Target, a CHAP domain-containing protein from Pseudomonadota: MLAVSLLACLTACGGGHPDVGTQTSLTCVPYARQISGIQLSGNAWAWWDEAAGRYPRSQTPQRGAVLVFKPYGAMTSGHLAVVTSVQDSRDIHVTQSNWVPYRIETNQPVIDVSPANDWTQVRVWYEPVNEMGATVYPTYGFILPH

Starting design, a 63-residue minibinder: QEITQEQFDELSSQIMFNIEEAIEFSRGTKDRKKLKKLYERLGESLEEMSQLMKAYEELKKAA

Computed backbone of the complex, before any changes:
């Protein structure tokens, strides 16, 4: 059976809205590209430098922007999350694939804990236990689609 | 069911990352219901890694 059946499972009986835990083999880069429309490639961490001269970069969240995570610990490729809403200067919701392996998650809280409020240090919701994760992840900032 | 080298790299990273995250959460709680969910997540991570390693063997044979 081909990977097509996994994609069909991703959307079939999951209801009308993407929810936390929708199963997928889609990894964070192709997902972020699909959702944001930003046409960058390579590993997640490489998007930051690749965006220079091609897409605006910002230390302030905006809906539709991509938050770029640095490599950290076992997360050696970094990660990408797409901003779905901004609650305040330190609090956003994101959609992302593969933060929990093989899952698309939506409306997941992410908070900025950087001293300068520059979105270089964040905590991310950990859905398996419905709590904000305690780990502080290093991040570059946001890439804007236009 | 072919995976790419890029997919393997990211999935293996995220599985290991989730193992580390679940362990860190388990250190911070005595709540048995949360610990049960964390142990279930860890079991899923081991199964995910096993399946990923099987797919990796197929990738290496194709290369």
């Amino acid at each position: 059976m081909l990977a097509v059946s996994l994609l069909a499972c991703l959307t079939a009986c999951g209801g009308g809205h993407p929810d936390v835990g929708t199963q997928t083999s889609l990894t964070c880069v192709p997902y972020a590209r699909q959702i944001s429309g930003i046409q960058l490639s390579g590993n997640a961490w490489a998007w930051w430098d690749e965006a220079a001269g091609r897409y605006p970069r910002s230390q302030t969240p905006q809906r539709g922007a991509v938050l770029v995570f640095k490599p950290y610990g076992a997360m050696t490729s970094g990660h990408l999350a797409v901003v779905t809403s901004v609650q305040d200067s330190r609090d956003i919701h994101v959609t992302q694939s593969n933060w929990v392996p093989y899952r698309i998650e939506t409306n997941q809280p992410v908070i900025d804990v950087s001293p300068a409020n520059d979105w270089t240090q964040v905590r991310v919701w950990y859905e398996p236990v419905n709590e904000m994760g305690a780990t502080v992840y290093p991040t570059y900032g946001f890439i804007l689609p236009h | 069911q072919e995976i790419t080298q890029e997919q393997f790299d990211e999935l293996s990273s995220q599985i290991m990352f989730n193992i580390e995250e679940a362990i860190e959460f388990s250190r911070g709680t005595k709540d048995r219901k949360k610990l049960k969910k964390l142990y279930e997540r860890l079991g899923e991570s081991l199964e995910e890694m096993s399946q990923l390693m099987k797919a990796y063997e197929e990738l290496k044979k194709a290369a």

The site is mostly loops. The binder's first helix runs past target Thr27, Ala74 to Thr76, Asn98 to Tyr102, Tyr126 and Tyr137, while its second meets target Tyr102, Pro128, Val129 and Glu131. All structures and all gains or losses of binding here are computed, not measured. Each trial starts from the best design so far and is compared with it, and only improvements carry forward.

Trial 1. Binder Glu10 touches target Thr27 and hydrogen-bonds to Cys28 and Asn98; binder Glu48 rests on target Tyr102. Would Glu10Lys with Glu48Lys be predicted to mature affinity?

Result: No, predicted affinity erodes sharply. No reliable pose emerges, and neither charge reversal can be blamed alone.

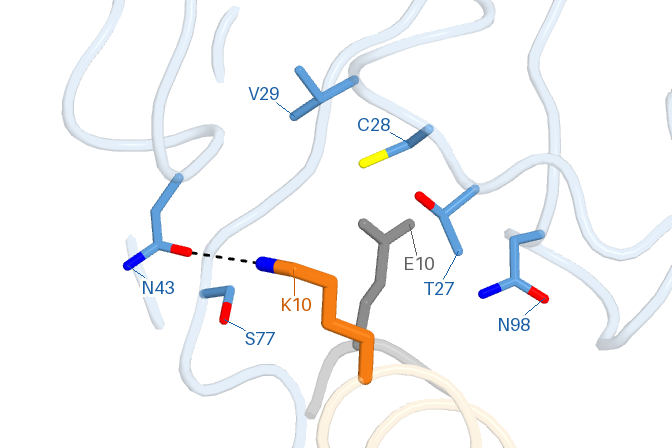
Glu10Lys, with the old side chain gray, the new one orange, and target residues including Thr27, Cys28 and Asn98 blue. Dashes in these pictures mark polar contacts in a single prediction; the description keeps to bonds found in a majority of the models.

Trial 2. Binder Glu6 grazes target Gly42 and Asn43. Is the Glu6Arg variant predicted to bind more tightly than the best design so far?

Result: No, about as tightly. Arginine hydrogen-bonds to the target's Gly42 backbone, but binder Glu10 loses its hydrogen bonds, perhaps cancelling the benefit.

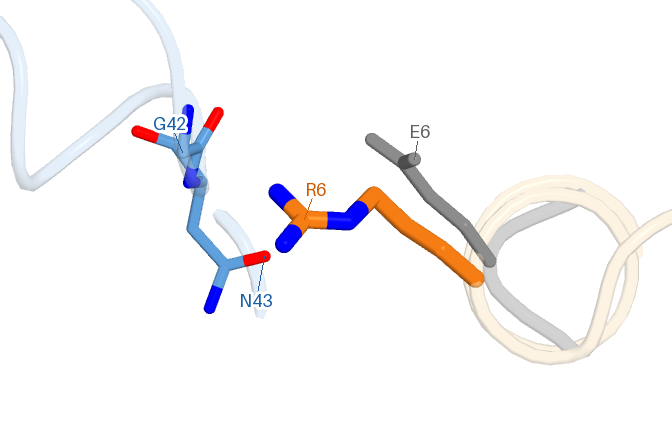
Glu6Arg beside target Gly42 and Asn43.

Trial 3. Binder Glu10 and Gln14 both hydrogen-bond to target Asn98. Briefly: Glu10Arg with Gln14Asn, and binding?

Result: The pair impairs predicted binding. Asn14 keeps its bond, whereas Arg10 only touches target Thr27, suggesting that the cost lies at position 10.

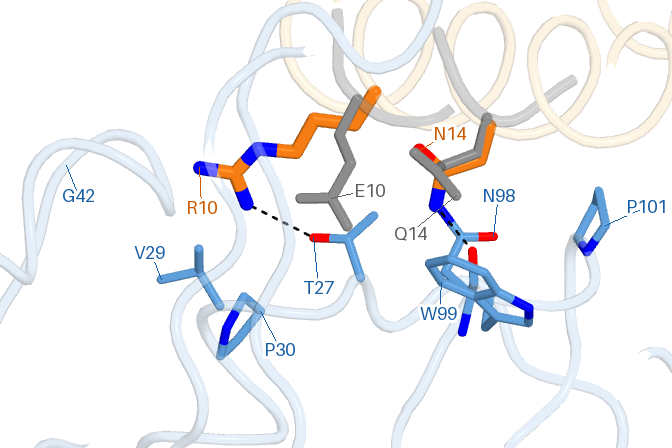
Glu10Arg and Gln14Asn near target Thr27 and Asn98.

Trial 4. Binder Gln7 brushes target Ser25 and Thr27, and binder Glu48 meets target Tyr102. Is Gln7Leu with Glu48Tyr harmful or helpful to the complex?

Result: Harmful, by prediction. The binder's placement becomes uncertain, so contacts cannot explain the loss.

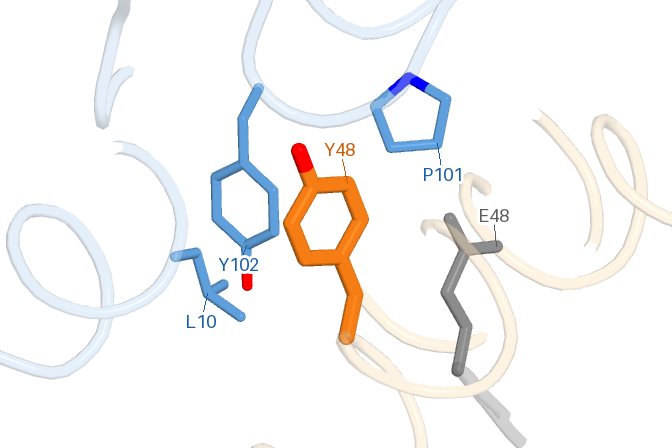
Glu48Tyr near target Pro101 and Tyr102.

Trial 5. Binder Phe17 lies against target Trp99 and Tyr137; binder Lys34 touches target Val129 and salt-bridges Glu131. Is Phe17Trp with Lys34Asn expected to keep, gain or lose binding?

Result: Likely to keep it. Trp17 reaches target Ala74 and Met75 but leaves Trp99, and Asn34 replaces the salt bridge with a hydrogen bond. These trades may balance.

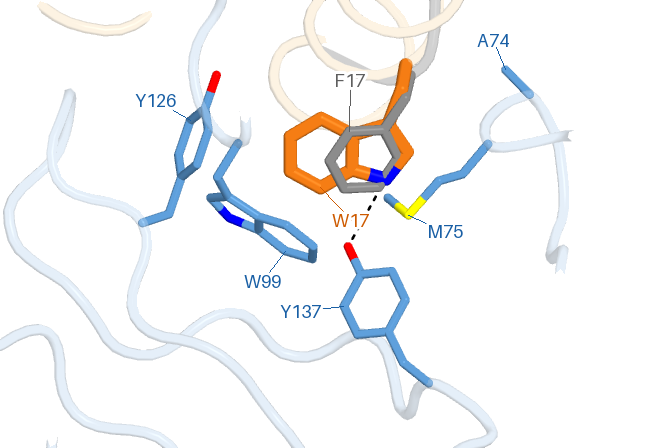
Phe17Trp among target Ala74, Met75, Trp99 and Tyr137.

Trial 6. Binder Gln7 only skims target Ser25 and Thr27. Should Gln7Ser be considered a gain-of-binding variant?

Result: No, predicted binding is about the same. Serine hardly reaches target Thr27, so this position probably contributes little directly.

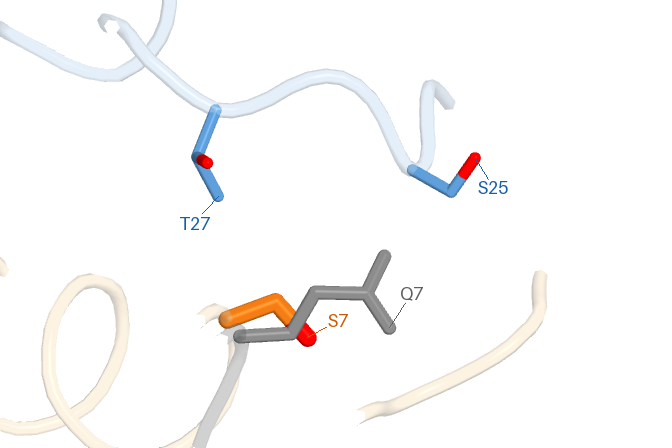
Gln7Ser beside target Ser25 and Thr27.

Trial 7. Binder Glu48, on the second helix, leans on target Tyr102. Would Glu48Leu be considered an affinity-maturing edit?

Result: No, it erodes predicted affinity. Leucine touches target His17 and Tyr102, but binder Asn18 loses its hydrogen bond to target Tyr126. Position 48 may prefer a polar side chain.

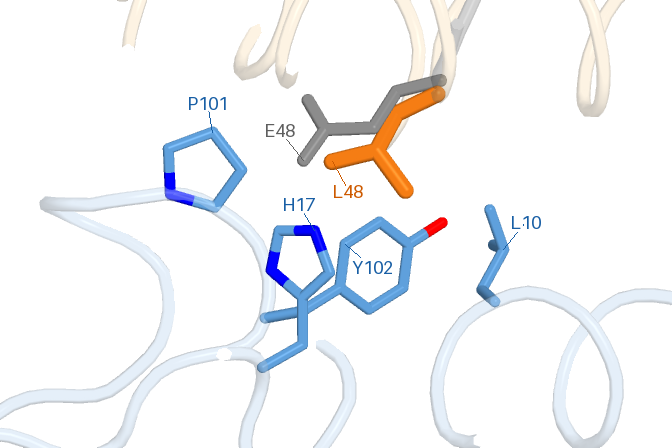
Glu48Leu near target His17 and Tyr102, with the old binder laid onto the new pose.

Trial 8. Binder Gln7 grazes target Ser25 and Thr27, while binder Gln14 hydrogen-bonds to the target's Asn98 backbone. Does the variant with Gln7Ala and Gln14Met bind more tightly than the best design so far?

Result: Yes, more tightly as modelled, and both edits carry forward. Ala7 remains peripheral, while Met14 nestles against target Met75, Asn98 and Trp99. Hydrophobic packing plausibly outweighs the lost hydrogen bond, though neither edit is isolated.

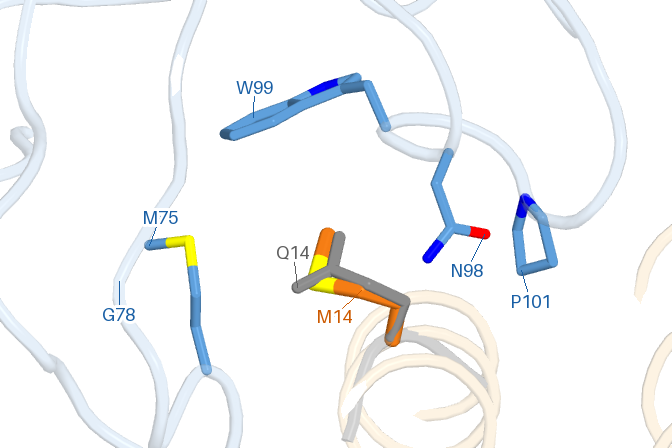
Gln14Met among target Met75, Asn98 and Trp99.

Trial 9. Binder Arg41 touches target Pro128 and sits near the similarly charged Arg103. Briefly: Arg41Ser and binding?

Result: It impairs predicted binding. Serine hydrogen-bonds to target His17 but leaves Pro128, suggesting that packing matters more here than relieving repulsion.

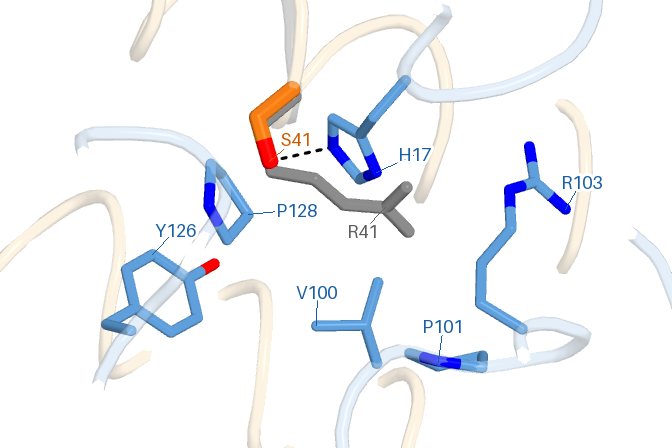
Arg41Ser near target His17, Arg103 and Pro128.

Trial 10. Binder Met14 contacts target Met75, Asn98 and Trp99; binder Arg41 contacts target Pro128. Is Met14Gln with Arg41Gln harmful or helpful to the complex?

Result: Harmful, as computed. Gln41 keeps target Pro128 and adds His17, while Gln14 retains only target Asn98. Losing methionine's packing is the likelier cause.

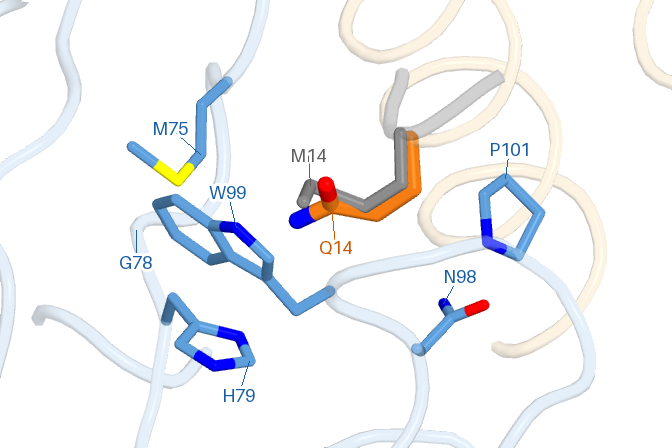
Met14Gln among target Met75, Asn98 and Trp99.

Trial 11. Binder Met14 reaches from the first helix to target Met75, Asn98 and Trp99. Is Met14Pro expected to keep, gain or lose binding?

Result: Likely to lose binding. Proline touches only target Asn98, the pose shifts, and binder Glu10 loses its hydrogen bonds. Short and lacking a backbone NH, proline probably both packs poorly and disturbs the helix.

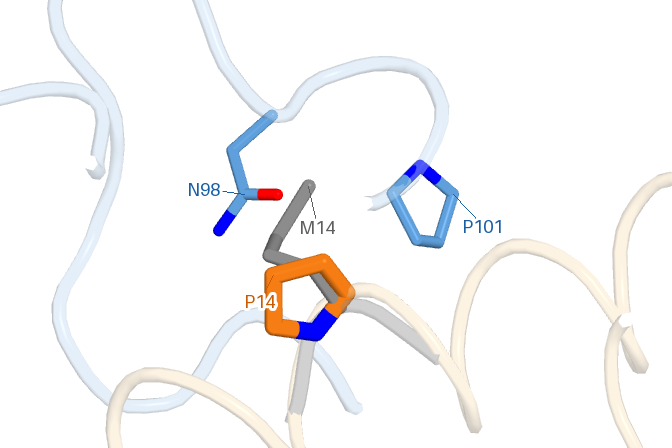
Met14Pro near target Asn98 and Pro101, with the old binder laid onto the new pose.

Trial 12. Binder Phe17 sits against target Trp99 and Tyr137. Should Phe17Leu be considered a gain-of-binding variant?

Result: Yes, it gains predicted binding and carries forward. Leucine keeps both contacts and adds target Ala74 and Met75. Its branched shape seems to fit this hydrophobic patch better than a flat ring.

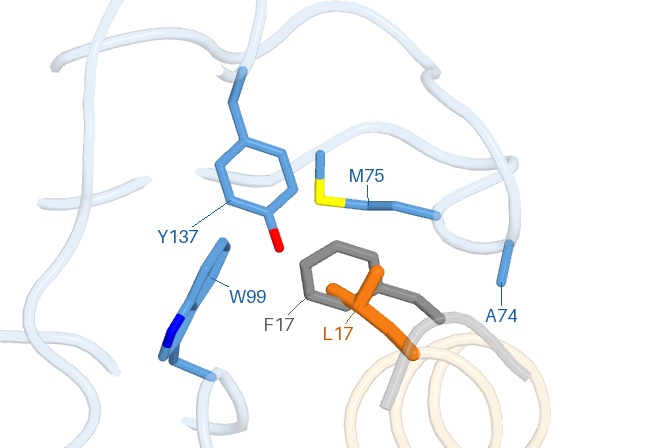
Phe17Leu among target Ala74, Met75, Trp99 and Tyr137.

Trial 13. Binder Glu10 touches target Thr27 and hydrogen-bonds to Asn98 and the Cys28 backbone. Would Glu10Lys alone be considered affinity-maturing?

Result: No, it erodes predicted affinity. Lys10 bonds to target Asn43 and, through its own backbone, Asn98, but leaves Cys28. Binder Ser13 also loses its bond to the target's Thr76 backbone. As with arginine, a long, positive side chain seems ill-suited here.

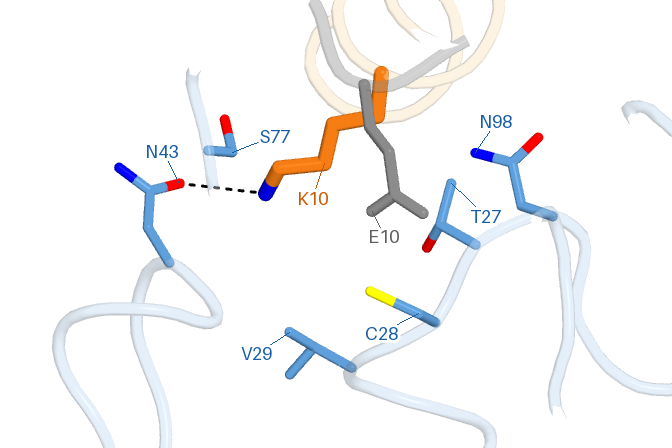
Glu10Lys near target Cys28, Asn43 and Asn98.

Trial 14. Binder Glu40 has no lasting target contact, and binder Glu44 just brushes target His17. Does the variant with Glu40Leu and Glu44Tyr bind more tightly than the best design so far?

Result: No, it is predicted to bind far less tightly, and it finds no dependable pose. The sparse original contacts do not explain this.

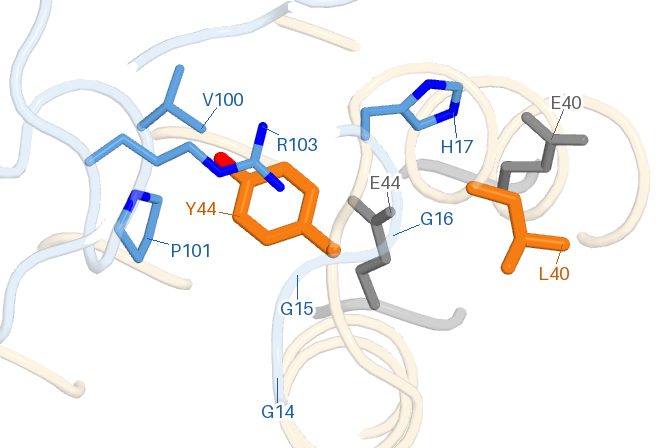
Glu44Tyr and Glu40Leu with target His17 and Arg103, the variant laid onto the earlier design's pose.

Trial 15. Binder Leu38, on the second helix, rests on target Val129. Briefly: Leu38Tyr and binding?

Result: It improves predicted binding and carries forward. Tyrosine keeps target Val129 and both touches and hydrogen-bonds to Glu131. Binder Lys37 takes over from Lys34 against target Val129. A ring with a polar tip appears to suit these neighbouring nonpolar and acidic residues.

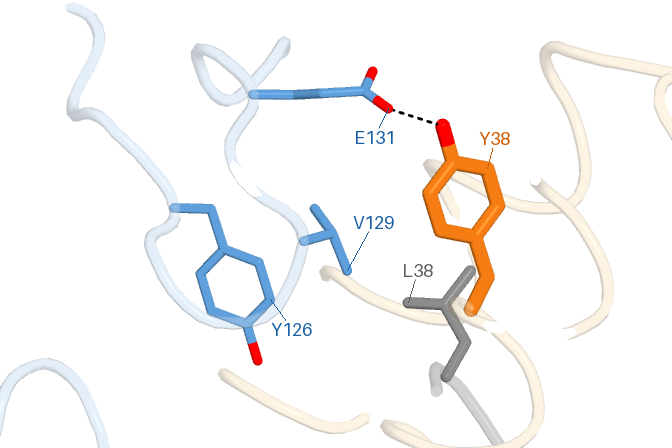
Leu38Tyr beside target Val129 and Glu131.

Trial 16. Binder Lys34 now only grazes target Glu131, while binder Tyr38 engages target Val129 and Glu131. Is Lys34Pro with Tyr38His harmful or helpful to the complex?

Result: Neither; the prediction is roughly neutral. Pro34 makes no lasting contact, but His38 still touches target Val129 and hydrogen-bonds to Glu131, probably preserving tyrosine's role.

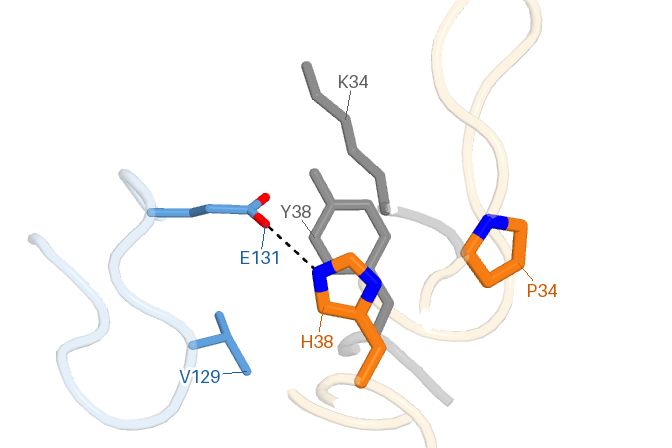
Tyr38His and Lys34Pro with target Val129 and Glu131.

Trial 17. Binder Glu10 now touches only target Thr27; binder Phe25 covers target Tyr126, Val129, Glu131 and Gly133. Is Glu10Gln with Phe25Tyr expected to keep, gain or lose binding?

Result: Likely to keep it. Gln10 adds hydrogen bonds to target Ser77 and Asn98, while Tyr25 retains only target Tyr126 and Gly133. New polar contacts may offset the reduced packing.

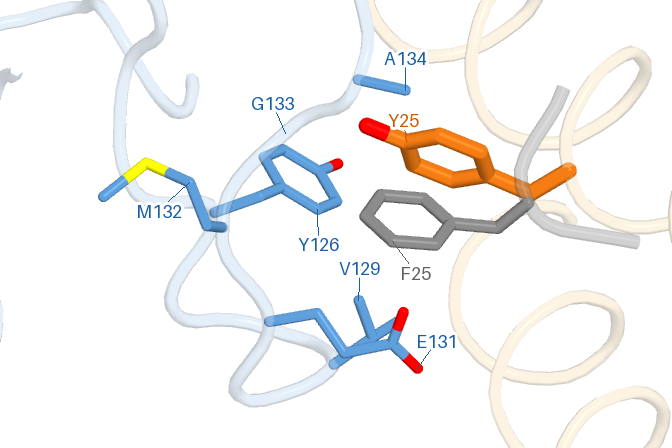
Phe25Tyr near target Tyr126, Val129, Glu131 and Gly133.

Trial 18. Binder Arg41 now hydrogen-bonds to target Tyr126 and lies along it, Pro128 and Val129; binder Glu48 meets target Tyr102. Should Arg41Thr with Glu48Lys be considered a gain-of-binding variant?

Result: No, the predicted effect is neutral. Thr41 loses the hydrogen bond and target Pro128, while Lys48 keeps target Tyr102 and bonds to the Pro101 backbone, possibly compensating.

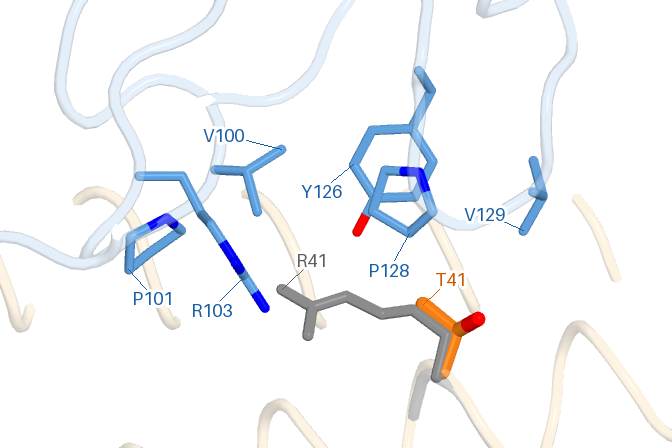
Arg41Thr near target Tyr126, Pro128 and Val129.

Trial 19. Binder Glu10 touches target Thr27, and binder Arg41 spans target Tyr126, Pro128 and Val129. Would Glu10Asp with Arg41Phe be considered affinity-maturing?

Result: Yes, predicted affinity matures, and both edits carry forward. Asp10 keeps target Thr27 and bonds through its own backbone to Asn98. Phe41 covers the same residues as arginine, and an uncharged ring plausibly suits that largely nonpolar surface. Neither edit can take sole credit.

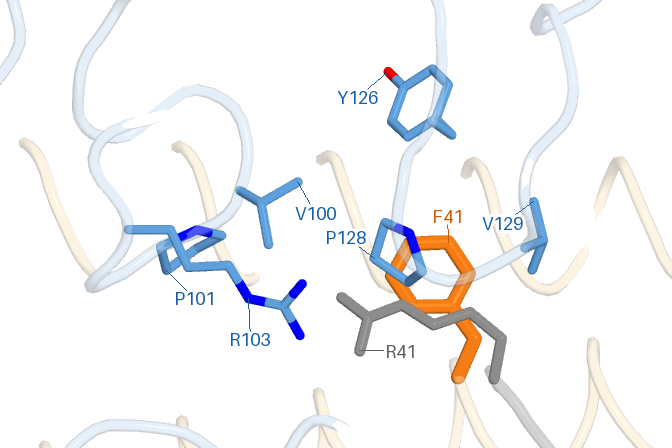
Arg41Phe near target Tyr126, Pro128 and Val129.

The best design overall carries Gln7Ala, Glu10Asp, Gln14Met, Phe17Leu, Leu38Tyr and Arg41Phe. It is predicted to bind far better than the starting design, with a confidently modelled interface.

Final sequence: QEITQEAFDDLSSMIMLNIEEAIEFSRGTKDRKKLKKYYEFLGESLEEMSQLMKAYEELKKAA

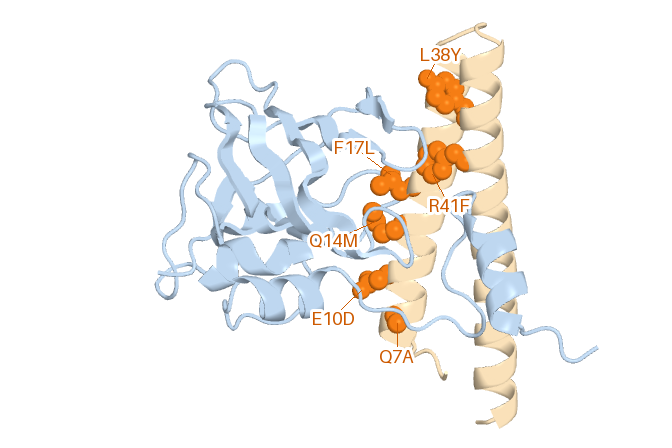
The final complex, with the target pale blue, the binder pale orange and side chains that differ from the start as orange spheres.

On the binder's first helix, the predictions favor nonaromatic hydrophobic side chains, Met14 and Leu17, against target Met75 and Trp99. Position 10 accepts aspartate, glutamate or glutamine. Binder Ser13, Asn18 and Glu21 supply hydrogen bonds around this core, although no trial edits them, and Phe25 covers target Tyr126 and its neighbours.

On the second helix, the predictions favor a hydrogen-bonding ring at 38, tyrosine or histidine, facing target Val129 and Glu131. Position 41 appears to need a side chain that packs against the surface formed by target Tyr126, Pro128 and Val129, as phenylalanine does. Position 48 seems best kept long and polar.

The predictions argue against lysine and probably arginine at binder position 10, proline at 14, serine at 41 and leucine at 48. They also warn against combining Glu40Leu with Glu44Tyr, even though those glutamates scarcely meet the target.